# Edits to a minibinder against a Parabacteroides RelE/ParE family toxin

The target was a type II toxin-antitoxin system RelE/ParE family toxin from Parabacteroides.

Target sequence: MVNARAIIWDEEVLQELEEIADFYDERNGNTRYSSYLLNKFRETIKQAVSFPLSGKATEYPHLRYLIAVPEYSLFYHYSDELITILVLWDNRRNQERLAYTLRNQDPQYLNEPTVPYEKQTSSTNVKD

Starting binder sequence: MKEEIKERLRKEFEKEIEEEVKSVLPEYREKARKHALEKMEILLDEGVKNNMSEELVKRFFLRILIAVFDSGEYLSPEDIKKLRQ

This is the structural model for those sequences.
Amino acid sequence: MVNARAIIWDEEVLQELEEIADFYDERNGNTRYSSYLLNKFRETIKQAVSFPLSGKATEYPHLRYLIAVPEYSLFYHYSDELITILVLWDNRRNQERLAYTLRNQDPQYLNEPTVPYEKQTSSTNVKD
Amino acid sequence: MKEEIKERLRKEFEKEIEEEVKSVLPEYREKARKHALEKMEILLDEGVKNNMSEELVKRFFLRILIAVFDSGEYLSPEDIKKLRQ
Repeated sequence: MVNARAIIWDEEVLQELEEIADFYDERNGNTRYSSYLLNKFRETIKQAVSFPLSGKATEYPHLRYLIAVPEYSLFYHYSDELITILVLWDNRRNQERLAYTLRNQDPQYLNEPTVPYEKQTSSTNVKD
Repeated sequence: MKEEIKERLRKEFEKEIEEEVKSVLPEYREKARKHALEKMEILLDEGVKNNMSEELVKRFFLRILIAVFDSGEYLSPEDIKKLRQ
């Protein structure tokens, strides 16, 4: 299993994360919660890097998500060498907006072929 | 922040950067390390110049870790194109 992957964020998602952190810094007058929150996101991304299949499935073959904290989920696309963070989702928002957001991702992340380095001709390999 | 704190933070941040580099694909490790160290030095200099609290400097260092290691800021457009092939 490959545990080293490059990580890319969609630029808008990274900017949104920074805005969230700044909001809490200003509201709280300190950086304790924003630092906690950012570290939780970093831990979540490291889990996706090491164990891409540990994220919950979506309707798109290589697009999964992990819940970083109760309020926020990270949606990512995975390949053997790359994790791309596509959506930072506020779990309190309308689920119809989530479906719209995912549907409008670059098609390469929605319909990419599922065949890895080696040819994969067998049926699904299920893991818990 | 005071100058004496700068050196302690540099050592702490350098250690964190080296841990992050271990997770970078081998062929990009030196690019990532160099990029992170450059941003770290700028932050430390700004922290002293602007009398930033240690807490705030650490918060901005976390932004550096995210930008460099979690978002691939060290990767050129050519590098990204190659990784997607």

All structures and binding effects described here, however plausible, were computed rather than measured.

## Trial 1: L62F/D70T

With L62F/D70T, computed binding fell far below that of the starting design, the initial baseline. Binder L62, in helix 3, had rested against target S35, L38 and N39. Loop residue D70 had formed a salt bridge with target R42 and a backbone hydrogen bond to target W9. The variant could not be placed reliably, and the loss could not be assigned to either edit.

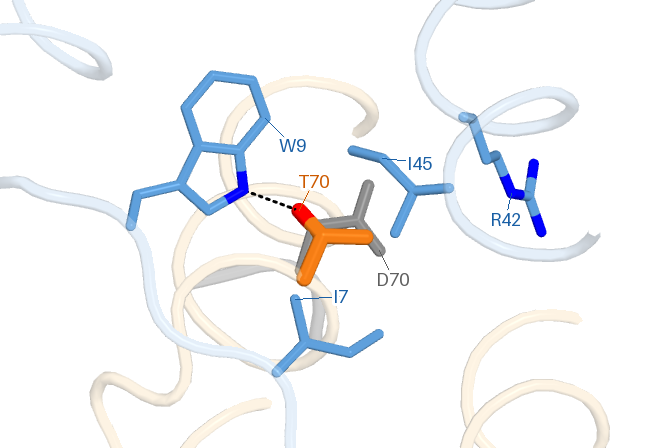
D70T beside target I7, W9, R42 and I45, with the old side chain in gray, the new one in orange and target residues in blue. Each close-up shows one of several predicted models, with close polar atoms joined by dashes; the text follows the consensus of the predictions, so the two can differ.

## Trial 2: E20T/L62N

The calculation strongly disfavored E20T/L62N. Binder E20, in helix 1, had formed salt bridges with target R42 and K46, which neutral threonine cannot do. Asparagine also put a polar amide where leucine had met target L38. Either change could have mattered, as no dependable binding mode emerged.

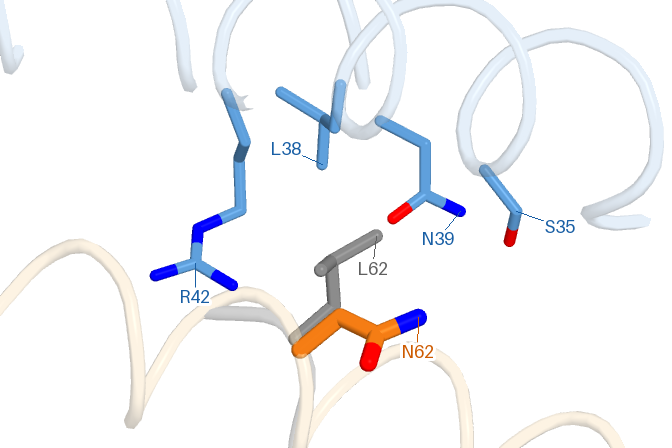
L62N, superimposed on the baseline pose, with target S35, L38, N39 and R42.

## Trial 3: E20W

E20W alone came out far behind in the prediction. The binder's position became uncertain, so the tryptophan's contacts were unknown. Losing the negative charge next to target R42 and K46 was a plausible cause, although the bulk of the indole may also have contributed.

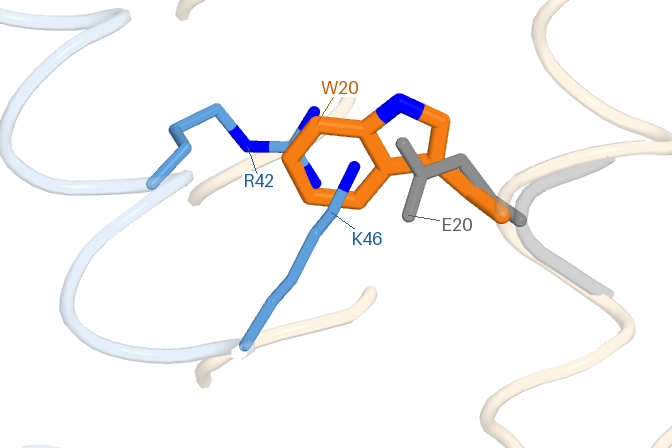
E20W, overlaid on the baseline pose, next to target R42 and K46.

## Trial 4: E55T/R84Y

The modelled interface deteriorated sharply with E55T/R84Y. Binder E55, in helix 3, had lain against target T31 and hydrogen-bonded to its backbone and side chain. Binder R84, in helix 4, had hydrogen-bonded to target Y109. The replacements may have lacked the reach or geometry for these bonds, but no trustworthy complex was available to show this.

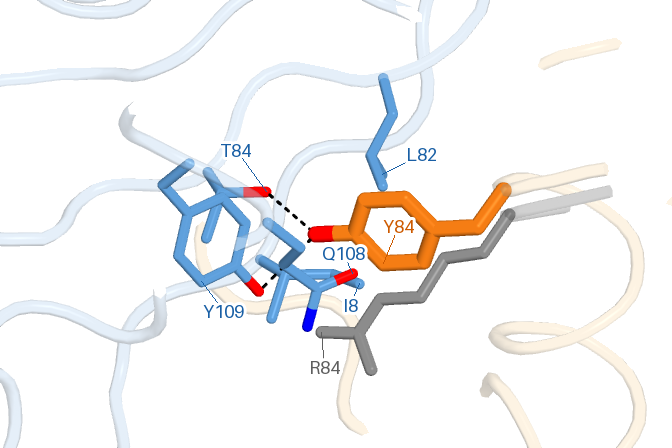
R84Y among target I8, L82, Q108 and Y109.

## Trial 5: E20W/S71F

E20W/S71F was far inferior to the baseline by the score. Binder S71, a loop residue, had touched target W9, but the docking was too uncertain to show whether phenylalanine did likewise. E20W had already been damaging alone, so the trial showed only that S71F did not rescue it.

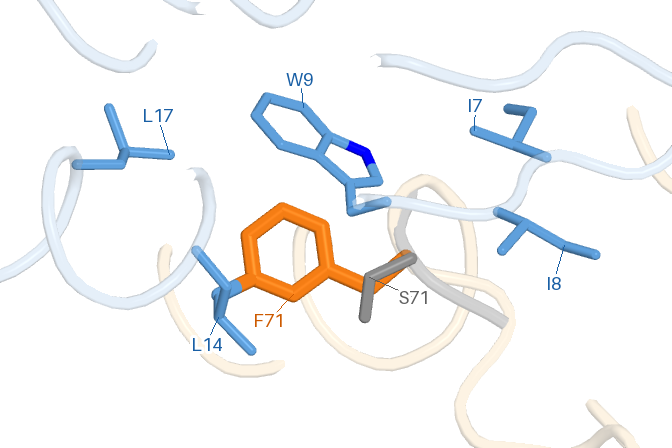
S71F near target I7, W9, L14 and L17.

## Trial 6: L62Y/D70F

Computed binding went down with L62Y/D70F. Aromatic rings replaced both the leucine beside target L38 and the aspartate paired with target R42. The decline was milder than in the preceding trials, but the variant had no well-defined placement, and contacts could not explain the difference.

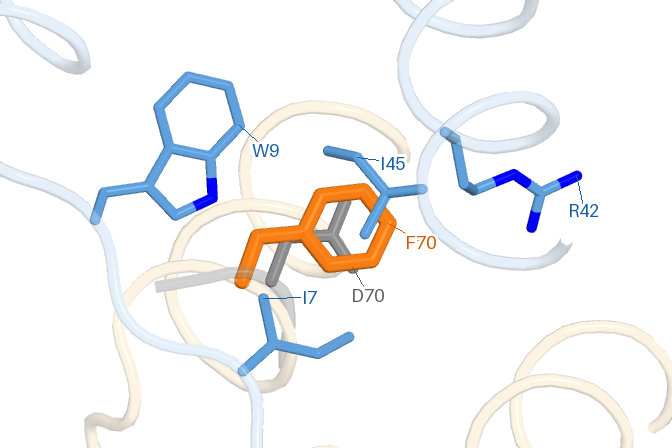
D70F with target I7, W9, R42 and I45.

## Trial 7: D70E/S71M

D70E/S71M was heavily disfavored by the calculation. Glutamate kept the charge that had paired with target R42, and methionine lengthened the side chain next to target W9. No reliable complex resulted. Keeping an acid at binder position 70 was thus insufficient when both loop residues grew.

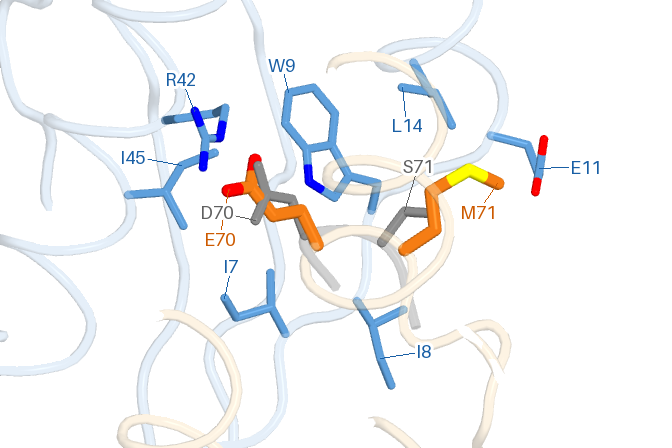
D70E/S71M with target I7, W9, L14, R42 and I45.

## Trial 8: R63L

R63L left computed binding about the same and was not carried forward. Binder R63, in helix 3, had formed a salt bridge with target D22, whereas leucine leaned on target E18 and L38. Binder R59 lost its hydrogen bond to target S34 but met target A21 and bonded to its backbone, while binder I66 reached target W9. The new contacts apparently offset the lost ones.

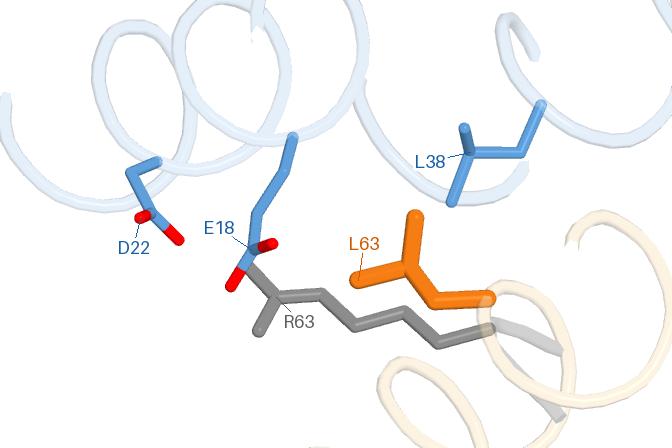
R63L beside target E18, D22 and L38.

## Trial 9: I66Y/S71W

In the prediction, I66Y/S71W finished far behind the baseline. Binder I66, in helix 3, had nestled against target L38 and R42, and binder S71 against target W9. Large rings may have overfilled this region, although the variant's orientation was unresolved and the edits were not tested separately.

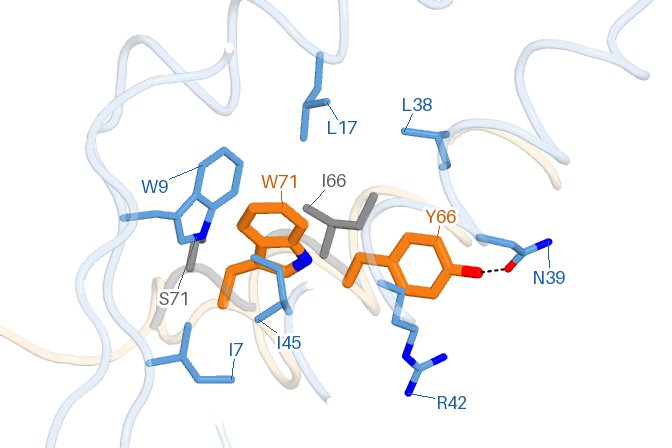
I66Y/S71W among target W9, L17, L38 and R42.

## Trial 10: E55Q/L62F

E55Q/L62F caused a large drop in computed binding. Glutamine removed the charge from the group that had hydrogen-bonded to target T31, and phenylalanine enlarged the side chain facing target S35, L38 and N39. As in trial 1, a variant containing L62F had no credible placement, which cast suspicion on that edit without isolating it.

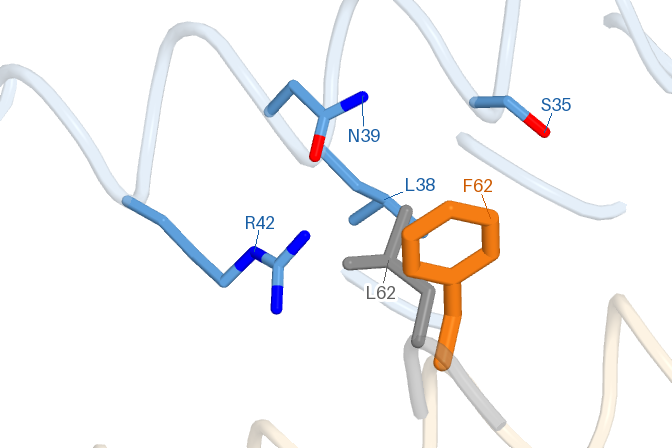
L62F facing target S35, L38, N39 and R42.

## Trial 11: L25P/A67R

With L25P/A67R the modelled interface improved greatly, and this variant became the baseline. In a binder loop, P25 kept the leucine's contacts with target A4 and R5 and added target A6. In helix 3, A67 had made no consistent contact, whereas arginine lay against target L14 and formed a salt bridge with target E18.

Arginine plausibly suited this site because its aliphatic stem can cover a hydrophobic residue while its tip reaches an acid. Proline may also have stiffened its loop. The gain could not be divided between the edits.

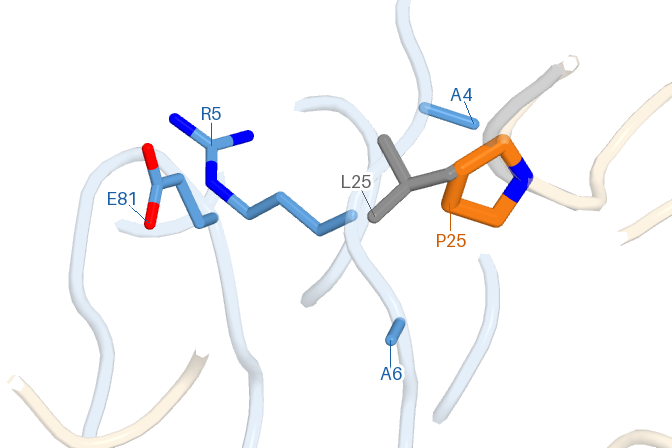
L25P with target A4, R5, A6 and E81.

## Trial 12: L62W

By the score, L62W was greatly inferior to the new baseline. The leucine's fit against target S35, L38 and N39 gave way to an indeterminate binding mode. This single edit suggested little room for a large ring against the target helix, consistent with the earlier paired edits to phenylalanine and tyrosine.

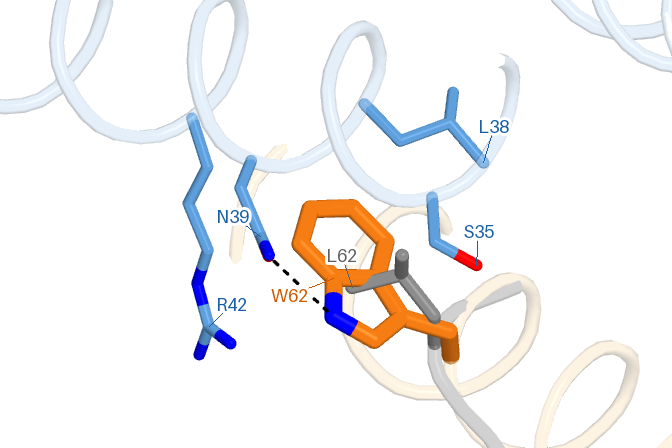
L62W opposite target S35, L38, N39 and R42.

## Trial 13: D70W

D70W came out behind in the prediction. Tryptophan retained the backbone hydrogen bond to target W9 and lay against target I7 and R42, but the salt bridge to R42 was gone. Binder L65 and I66 also lost contact with that arginine, suggesting that the indole gained its own packing at its neighbors' expense.

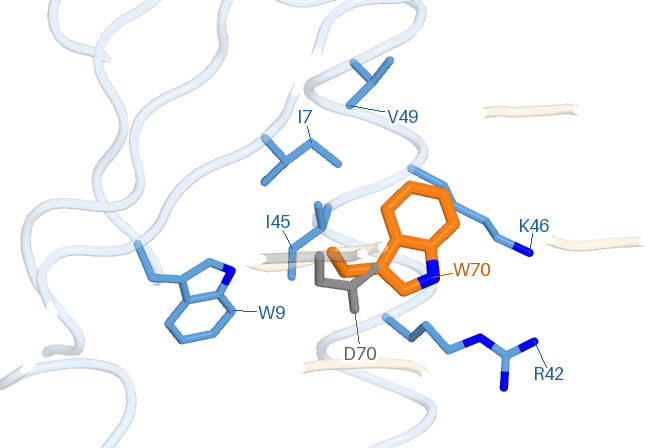
D70W among target I7, W9, R42, I45, K46 and V49.

## Trial 14: R63M

Computed binding went up with R63M, which joined the baseline. Binder R63 had by now been paired with target E18, and methionine instead packed against target E18 and L38. Binder S71 gained contact with target L14, while binder E20 lost its salt bridge to target K46 and binder R59 its hydrogen bond to target S34.

With binder R67 available to pair with target E18, a nonpolar chain at position 63 may have been more useful than another positive charge. Leucine had made similar contacts without benefit in trial 8, but on a different baseline, so the two were not directly comparable.

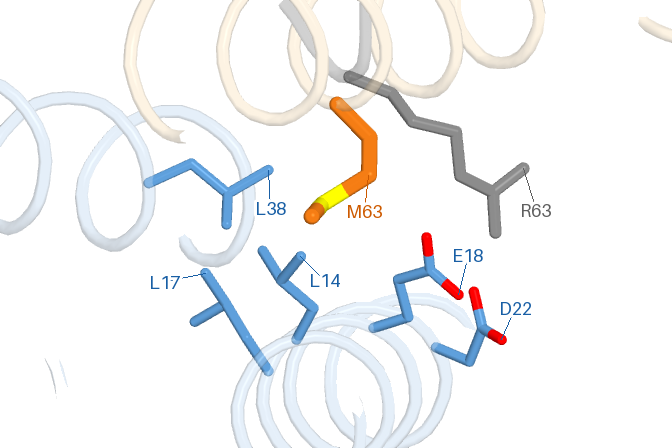
R63M with target L14, L17, E18, D22 and L38.

## Trial 15: S71G

S71G came out roughly level in the prediction and was not kept. Serine had sat against target W9 and L14, whereas glycine only grazed target I7, I8 and W9. The serine side chain therefore seemed to contribute little.

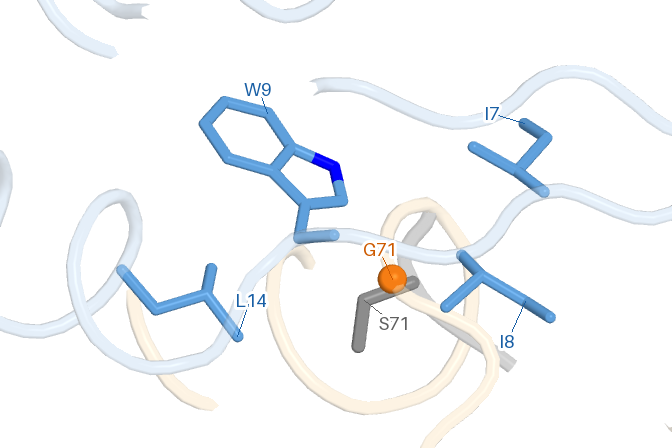
S71G next to target I7, I8, W9 and L14.

## Trial 16: L56K/D70L

The calculation favored L56K/D70L, and both edits were carried forward. Binder position 56, in helix 3, stayed marginal: leucine had brushed target D25 and T31, and lysine brushed only T31. At position 70, leucine gave up the salt bridge but packed against target I7, R42, I45 and K46, keeping the backbone hydrogen bond to target W9. Binder E20 regained its salt bridge with target K46, and binder L62 reached target R42.

The contacts pointed toward D70L, although it was not isolated. The target's isoleucines and the stems of its basic residues appeared to offer a nonpolar surface that leucine, unlike tryptophan, could occupy without disturbing neighboring contacts.

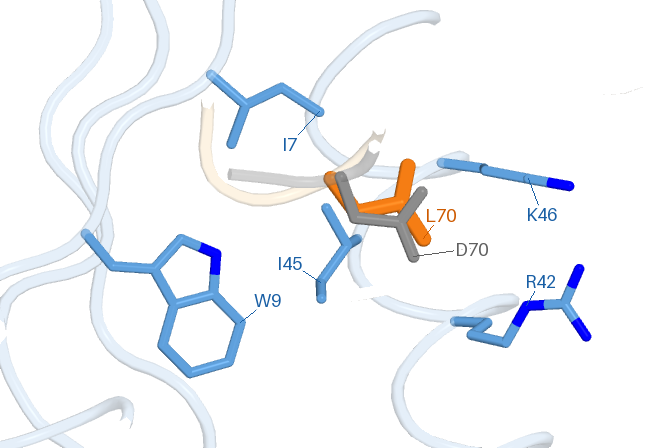
D70L among target I7, W9, R42, I45 and K46.

## Trial 17: R59Y/R67Y

R59Y/R67Y made the modelled interface deteriorate severely. In helix 3, binder R59 had formed salt bridges with target D22 and D25, and binder R67 with target E11 and E18. The tyrosines still made contact: Y59 hydrogen-bonded to target D25 and touched target T31 and L38, while Y67 hydrogen-bonded to target E18 and remained against target L14.

Binder S23 gained a backbone hydrogen bond with target R5, but binder E55, M63 and L70 lost packing against target T31, E18 and K46, respectively. Neutral hydrogen bonds were probably a poor substitute for charge pairing on this acidic face, although each edit's share was unknown.

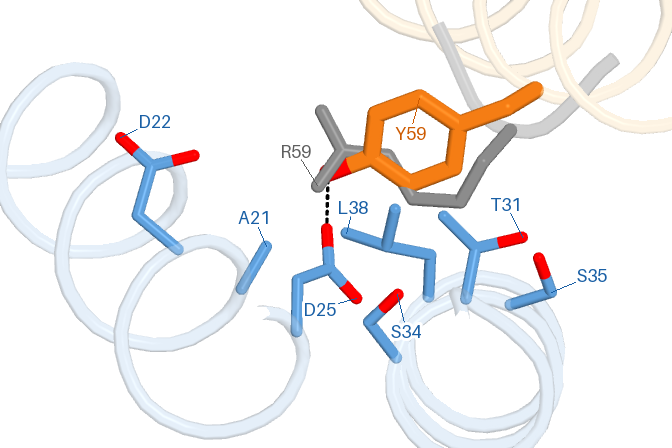
R59Y with target D22, D25, T31, S34, S35 and L38.

## Trial 18: S71G/K81E

Computed binding was essentially unchanged by S71G/K81E, and the baseline was retained. Glycine again reduced the packing against target W9 and L14 to glancing contact. Binder position 81, in helix 4, had no persistent target contact with either charge, consistent with a site outside the interface.

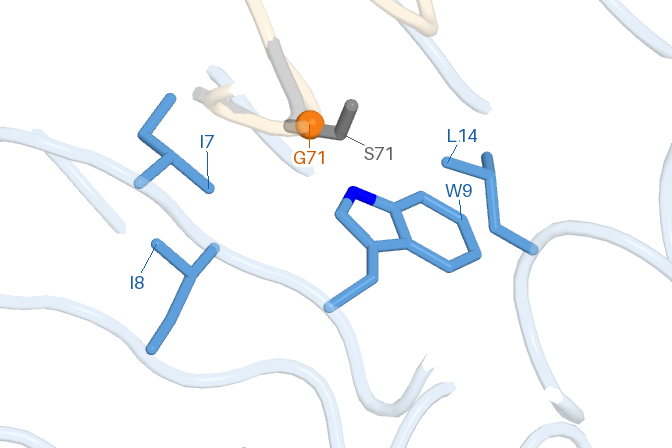
S71G alongside target I7, I8, W9 and L14.

## Trial 19: I66R

I66R fell far behind the baseline in the prediction. Isoleucine had fitted against target L17, L38 and R42. Arginine hydrogen-bonded to target N39 and the backbone of target L38, but lay against target R42 with their positive charges close together. Binder L62 lost contact with target N39 and R42, and binder L70 with target K46. Repulsion and disrupted packing probably outweighed the new hydrogen bonds.

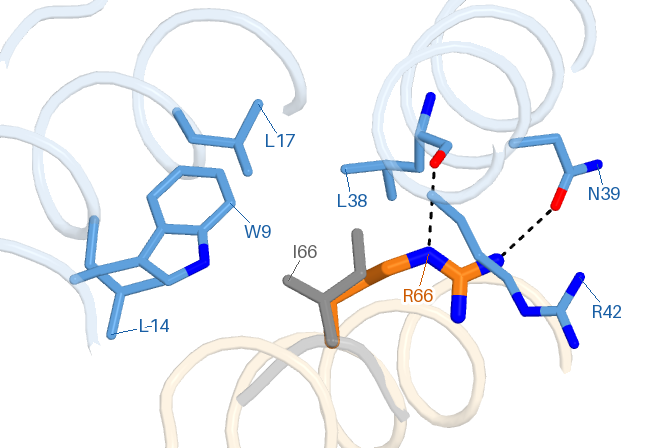
I66R among target L17, L38, N39 and R42.

## The resulting design

The best design overall was the baseline established in trial 16, carrying L25P/L56K/R63M/A67R/D70L. It was far superior to the starting design by the score, and its interface was predicted with confidence.

Final binder sequence: MKEEIKERLRKEFEKEIEEEVKSVPPEYREKARKHALEKMEILLDEGVKNNMSEEKVKRFFLMILIRVFLSGEYLSPEDIKKLRQ

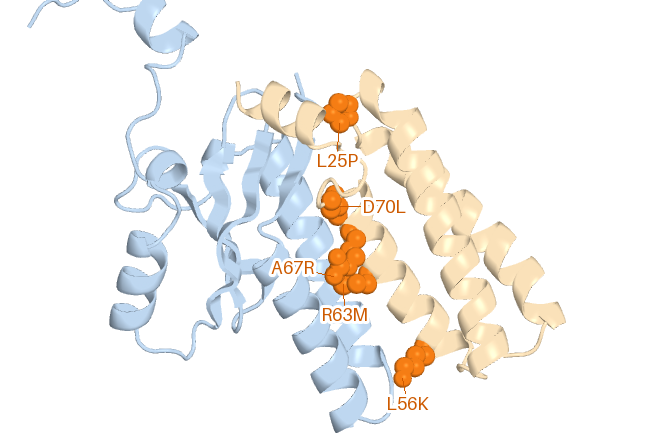
The whole final complex, with the target in pale blue, the binder in pale orange and side chains that differ from the start as orange spheres.

## What the predictions favored against this target

The predictions favored an aliphatic center: binder L62, M63 and I66 in helix 3 and L70 in the following loop, together covering target I7, L14, L17, L38, R42 and I45. Around it they favored complementary charges, with binder R59 and R67 facing target D22, D25, E11 and E18, and binder E20 facing target R42 and K46.

At the edges, the modelled binder retained hydrogen bonds from E55 to target T31 and from R84 to target Y109, along with backbone bonds from L70 to target W9 and from G72 to target I7. Binder P25 rested on target A4. Serine and glycine served about equally at binder position 71.

The calculation disfavored tryptophan at binder positions 20, 62 and 70, and arginine at position 66 beside target R42. Paired edits also argued, less directly, against other aromatic rings at positions 62, 66, 70 and 71, and against exchanging the arginines at 59 and 67 for tyrosines. Predicted binding was best with moderately sized nonpolar side chains in the center and charge pairs on either side.